Researcher: The target is the HTH TFE/IIEalpha-type domain of transcription factor E from Staphylothermus marinus: MYGEKAKKVLLHIIRSGGIVAEETLGKDIGMKSNEARKILQQLADEAILRYKTGRVGDKTLHLWILNIDQIE

The starting antibody Fv, numbered sequentially along each chain, is: VH: QVQLVQSGAEVKKPGASVKVSCKGSGYTFTDYGIHWVRQAPGQRLEWIGEIDPARGMTKYNQKFKGRVTLTVDISASTAYMELSSLRSEDTAVYYCAREAYSENAFFLDIWGQGTLVTVSS VL: DVVMTQSPLSLPVTPGEPASISCRSSQSLSSGLRYTGFNWYLQKPGQSPQLLIYGISNRASGVPDRFSGSGSGTDFTLKISRVEAEDVGVYYCMQDRILPATFGQGTKVEIK

The predicted pose of the binder on its target:
Amino acid sequence: MYGEKAKKVLLHIIRSGGIVAEETLGKDIGMKSNEARKILQQLADEAILRYKTGRVGDKTLHLWILNIDQIE
Amino acid sequence: QVQLVQSGAEVKKPGASVKVSCKGSGYTFTDYGIHWVRQAPGQRLEWIGEIDPARGMTKYNQKFKGRVTLTVDISASTAYMELSSLRSEDTAVYYCAREAYSENAFFLDIWGQGTLVTVSS
Amino acid sequence: DVVMTQSPLSLPVTPGEPASISCRSSQSLSSGLRYTGFNWYLQKPGQSPQLLIYGISNRASGVPDRFSGSGSGTDFTLKISRVEAEDVGVYYCMQDRILPATFGQGTKVEIK
Repeated sequence: MYGEKAKKVLLHIIRSGGIVAEETLGKDIGMKSNEARKILQQLADEAILRYKTGRVGDKTLHLWILNIDQIE
Repeated sequence: QVQLVQSGAEVKKPGASVKVSCKGSGYTFTDYGIHWVRQAPGQRLEWIGEIDPARGMTKYNQKFKGRVTLTVDISASTAYMELSSLRSEDTAVYYCAREAYSENAFFLDIWGQGTLVTVSS
Repeated sequence: DVVMTQSPLSLPVTPGEPASISCRSSQSLSSGLRYTGFNWYLQKPGQSPQLLIYGISNRASGVPDRFSGSGSGTDFTLKISRVEAEDVGVYYCMQDRILPATFGQGTKVEIK
């Protein structure tokens, strides 16, 4: 069960305005990067998040977006 | 120059399938999502779905669920849309479009030239 | 599905005159979150759509500053301060905040 960690990730995404970069999420909530990525993937598998790649300057970001219709 | 080049026009009979290709060039293919959008004659644009080449993640318009499959071939920098069980109302121009990100927004910044798919008996 | 309703559907203009296009969504696109997922596209005669405005108000690269976008919630507006002959075509609003992504009916801008 991923209830407490998944809730922590989801609440952080909501507080961040509904979009987060995988690259900074782990540090922001005190979680290892690959653990955070597994949780993000699980939330996306449940259609709570969707994934998009975003290029900003020279950096490629792995972005996860909250689906309004799945949460509300 | 950044561009998306699509495969040529297709004529199909009802019940057949069509597979449209979309080759990206002039940019790193895996840095951007690909969307598919169609336009029937005289009609509005209609979103079919999206695919992220880097991770293979897809989202489909439920209207087409079960009939559409989006895939990519990263080594060829090419996206594909396959639509099965074709009907006459599937006659449309099919577009691929690259999804870019800026200012907390995603948007379709580069579009392919379009592929006319005609479904007639 | 979120229904996007444009007004007017046909907009004949004289070059040099302003133009305004309204787009209304059937659900709010500003659910207290930073990302709204609202864009404007222009399809010139015989061409593929091209990006005009992204994120409600940001002009795409190469888009002249006579184009501006605004709005929030359910109401969005595209304005052209002085229409030029090259601006003819069909303008579409699009949302992708609430899947499936949906487009408006289009507003055909033409020279009268």

Modeller: All structures and effects here come from computation, not experiment.

Researcher: Could VH D52->L with VH A54->T cost the binder some of its grip?

Modeller: Yes, the predicted grip loosens slightly, so the parent stays. Leucine keeps contact with target Y51 and reaches K52, but cannot make the aspartate's hydrogen bond to target T53. The threonine only grazes the target. Either change could be responsible.

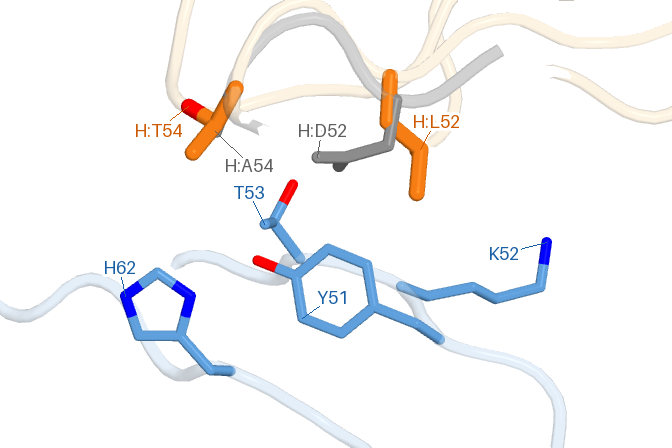
VH D52->L and A54->T near target Y51, K52 and T53, with old side chains gray, new ones orange and target residues blue. Each close-up shows one of several predicted models, with close polar atoms joined by dashes; the text goes by what most predictions agree on, which may be fewer bonds.

Researcher: With VH D31->Y, VH F106->W and VL S31->R, would the complex be more or less stable?

Modeller: About equally stable in the model, and none is kept. The tyrosine gives up a salt bridge to target R55 and a hydrogen bond to T60. Tryptophan retains the phenylalanine's contacts with target K52, L63 and I65 and bonds to the T53 backbone, while the arginine settles against target I68. Gains and losses may cancel, or all be small.

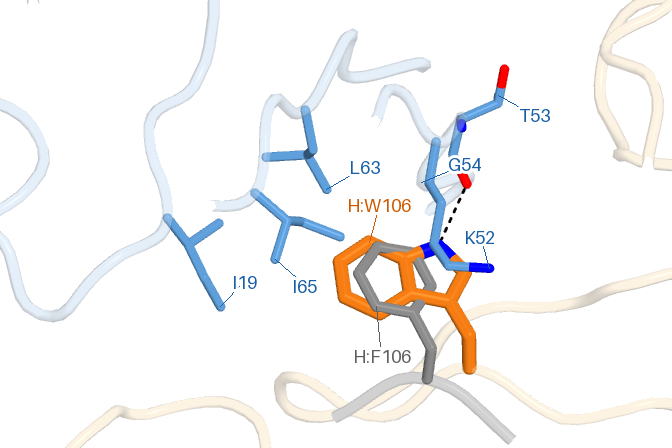
VH F106->W among target K52, T53, L63 and I65.

Researcher: What is the expected outcome of VH D31->Y alone?

Modeller: Probably unchanged binding, so aspartate stays. Tyrosine again lies against target R55 without the salt bridge or the bond to T60. Those polar links seem dispensable, perhaps because a ring against arginine offers some compensation.

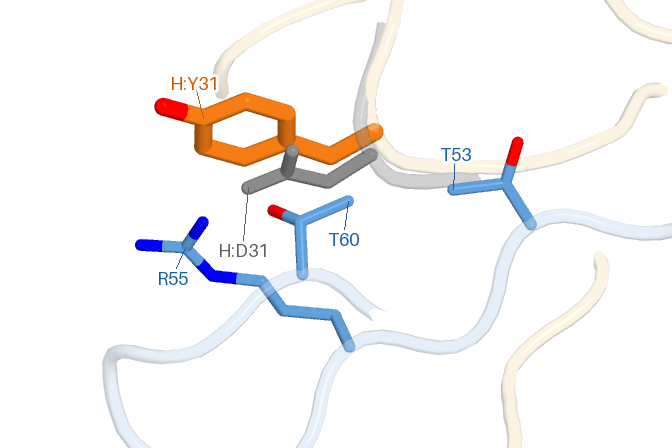
VH D31->Y beside target R55 and T60.

Researcher: Could VH D31->R, VL L33->Q and VL R34->Y weaken the grip?

Modeller: Yes, the predicted grip loosens greatly, and all are dropped. VH R31 puts a positive charge beside target R55, turning attraction into likely repulsion. VL Q33 loses most of the leucine's contact with target G17 and G18. VL Y34 covers those glycines and target I68, but the hydrogen bonds to the S16 and G17 backbone disappear. The charge clash is a plausible cause, though this round doesn't isolate it.

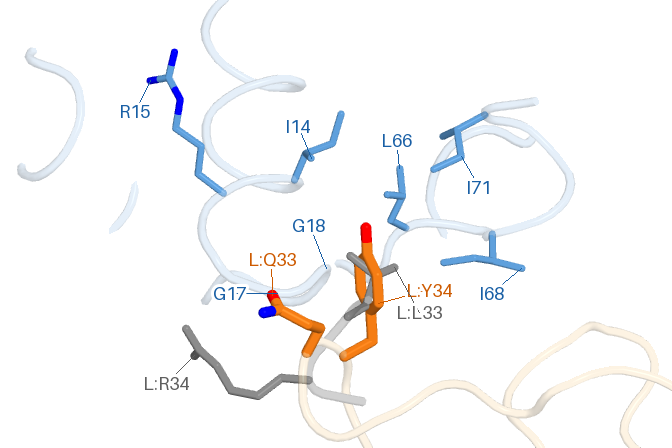
VL R34->Y and L33->Q near target G17, G18 and I68.

Researcher: Would VL L33->K make the complex more or less stable?

Modeller: About equally stable, by prediction, so the parent stands. Lysine still meets target G17 and adds a hydrogen bond to the I14 backbone, while VL R34 loses its bond to target S16. That looks like an even trade.

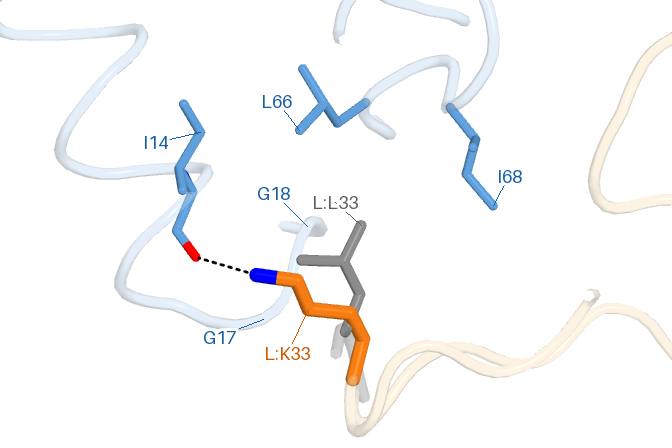
VL L33->K beside target I14, G17 and G18.

Researcher: What should we expect from VH F106->G?

Modeller: Probably diminished binding, so phenylalanine stays. Its ring, in CDR-H3, rests on target strand residues K52, L63 and I65. Glycine makes no lasting contact, the binder shifts, and VH R55 loses its salt bridge to target E22. A large side chain on this mostly hydrophobic patch appears to anchor the pose, which fits tryptophan being tolerated earlier.

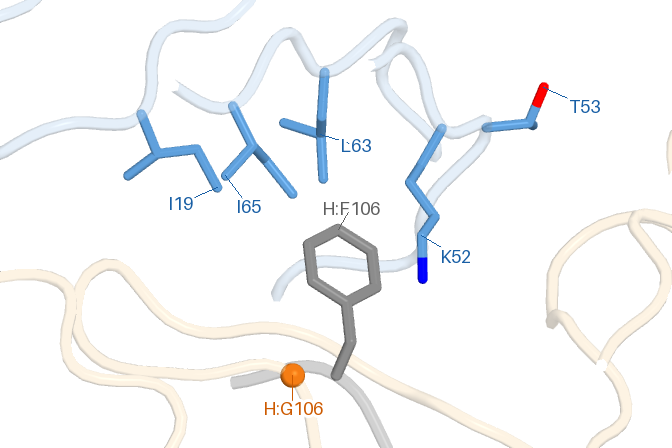
VH F106->G facing target K52, L63 and I65.

Researcher: Could VH Y101->V cost some grip?

Modeller: No, the modelled grip stays as before, and the change isn't kept. Valine holds on to target G54 and L63 but no longer reaches I19 or V56. A smaller hydrophobic group apparently suffices at this CDR-H3 position.

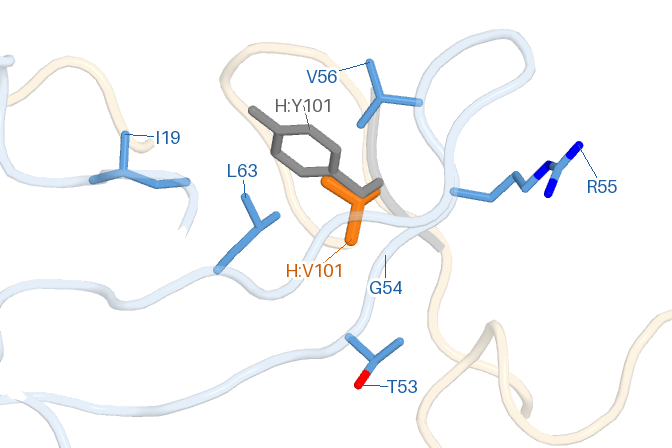
VH Y101->V near target I19, G54, V56 and L63.

Researcher: If VH G33->A, VH A54->Y and VL R97->Y went in, would stability rise or fall?

Modeller: It is predicted to stay about level, leaving the parent in place. VH A33, like the glycine, has no lasting target contact. VH Y54 meets target H62 as VH R55 loses that contact, so one may simply replace the other. VL Y97 stays against target I68 but lacks the arginine's bond to the L66 backbone.

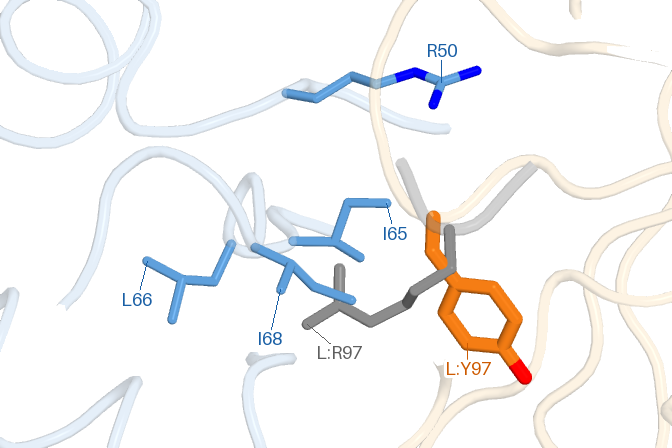
VL R97->Y near target L66 and I68.

Researcher: What is the expected outcome of VH R55->M?

Modeller: Probably diminished binding, so arginine stays. In CDR-H2 it forms a salt bridge with target E22 and lies against Y51 and H62, whereas methionine keeps only Y51. The salt bridge and wider contact seem to outweigh any repulsion from nearby target R37.

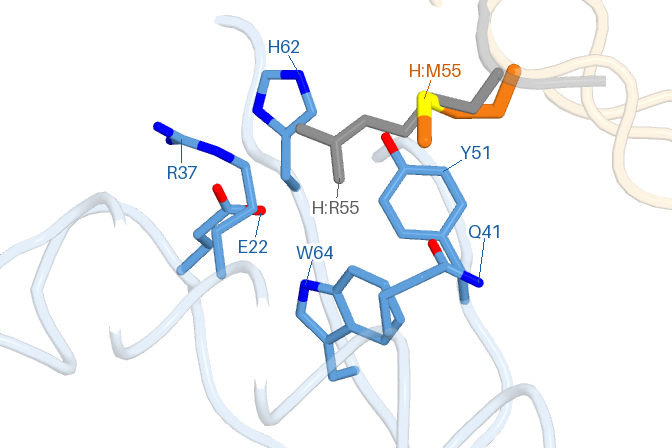
VH R55->M among target E22, R37, Y51 and H62.

Researcher: Could VH T30->Y, VH K59->V and VL L33->Y loosen the binder's hold?

Modeller: No, the predicted hold tightens slightly, and this becomes the parent. VL Y33 keeps target G17 and trades G18 for I68, a more hydrophobic partner for a ring. Both VH positions only skim the target before and after, with valine near target R50. The I68 contact may help, but no change is tested alone.

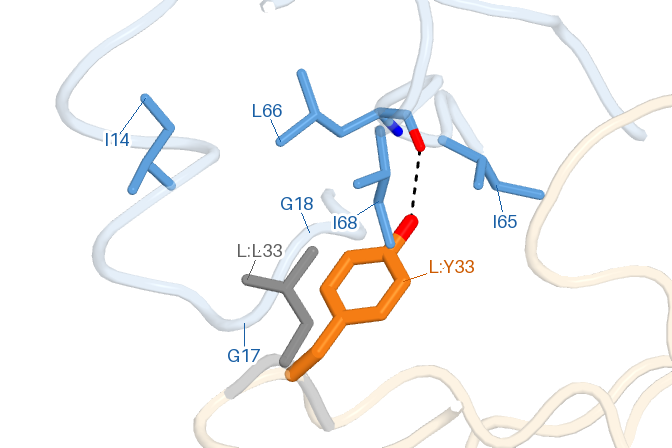
VL L33->Y near target G17, G18 and I68.

Researcher: With VH M57->I, VL Y33->L and VL I98->V, would the complex be more or less stable?

Modeller: Slightly less stable in the model, so none is kept. The shorter, branched isoleucine retains target Y51 but loses W64. VL L33 exchanges target I68 for I14, while VL V98 gains closer contact with target I68 and D69. Lost reach at VH 57 or VL 33 could explain the decline.

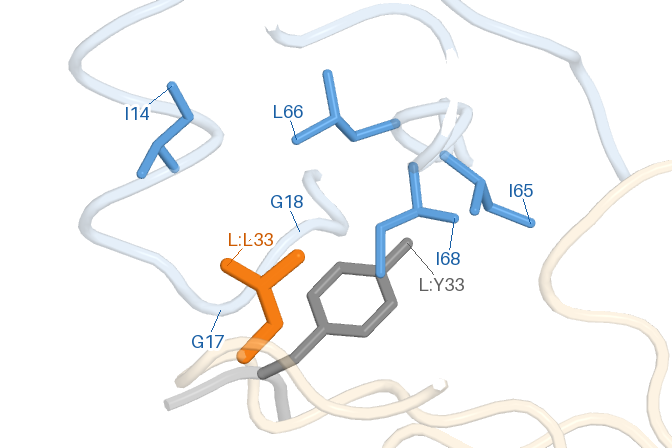
VL Y33->L near target I14, G17 and I68.

Researcher: What is expected of VH Y30->N with VL Y35->I?

Modeller: Probably unchanged binding, and the parent stands. VH 30 only brushes target T53 either way. VL I35 preserves the tyrosine's contacts with target I19 and I65, though a backbone hydrogen bond to G17 goes. Hydrophobic cover may matter more there than the ring itself.

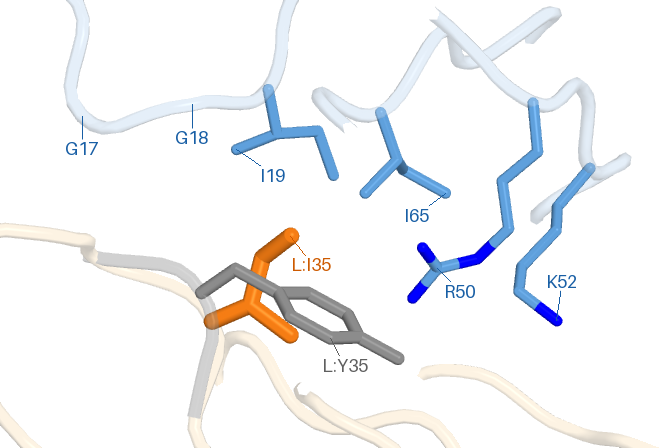
VL Y35->I beside target G17, I19 and I65.

Researcher: Could VH D52->A with VL L99->P cost some grip?

Modeller: No, the predicted grip tightens, and both enter the parent. Alanine stays against target Y51 without the hydrogen bond to T53, which now bonds to the VH D31 backbone. Proline keeps target R50, adds N67 and may stiffen CDR-L3. Alanine might fit VH 52 more easily than leucine does, but each comes with another change, so the credit is unresolved.

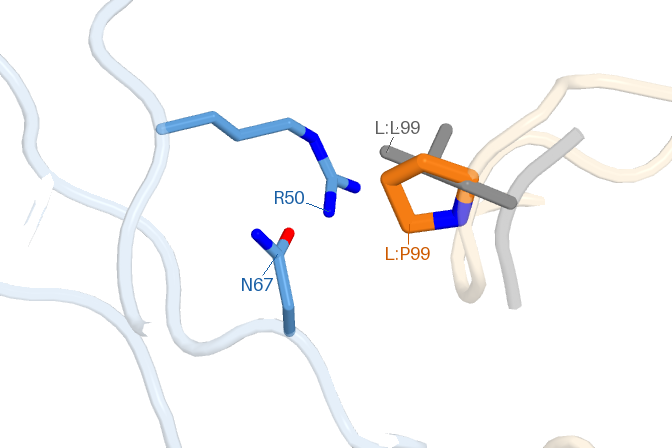
VL L99->P beside target R50 and N67.

Researcher: Would VL R97->Q leave the complex more or less stable?

Modeller: More stable, by prediction, and it is kept. Both residues bond to target R50 through their backbone, while VL R34 loses its bond to target S16 and VL P99 its contact with target N67. The contacts therefore don't explain the gain. Removing positive charge near target R50 is one possibility.

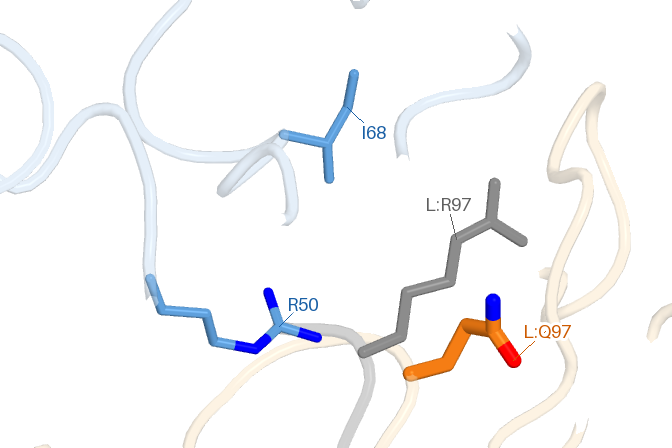
VL R97->Q near target R50 and I68.

Researcher: Which design is best overall?

Modeller: The one carrying VH T30->Y, D52->A and K59->V with VL L33->Y, R97->Q and L99->P. It is predicted to bind far better than the start: VH: QVQLVQSGAEVKKPGASVKVSCKGSGYTFYDYGIHWVRQAPGQRLEWIGEIAPARGMTVYNQKFKGRVTLTVDISASTAYMELSSLRSEDTAVYYCAREAYSENAFFLDIWGQGTLVTVSS VL: DVVMTQSPLSLPVTPGEPASISCRSSQSLSSGYRYTGFNWYLQKPGQSPQLLIYGISNRASGVPDRFSGSGSGTDFTLKISRVEAEDVGVYYCMQDQIPPATFGQGTKVEIK

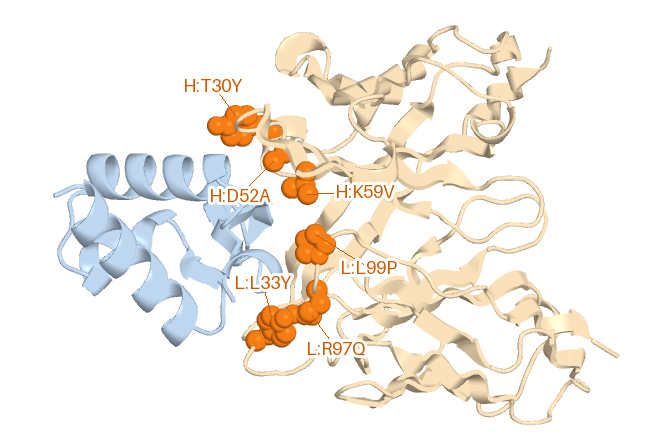
The final complex, with the target pale blue, the binder pale orange and changed side chains as orange spheres.

Researcher: What does this target want from a binder?

Modeller: The predictions most clearly favor a large aromatic at VH 106, over target K52, L63 and I65, and arginine at VH 55, paired with target E22. VH E50, VH E99 and VL D96 form salt bridges with target K52, though no round tests them. At VL 97, neutral glutamine is favored over arginine.

With less certainty, since the changes come in groups, they favor small alanine at VH 52, long methionine at VH 57, tyrosine at VL 33 and proline at VL 99. VH 101 and VL 35 tolerate smaller hydrophobic residues. The predictions argue against stripping the side chain from VH 106 or the charge from VH 55, and against combining a positive residue at VH 31, beside target R55, with changes that break the VL hydrogen bonds to target S16 and G17.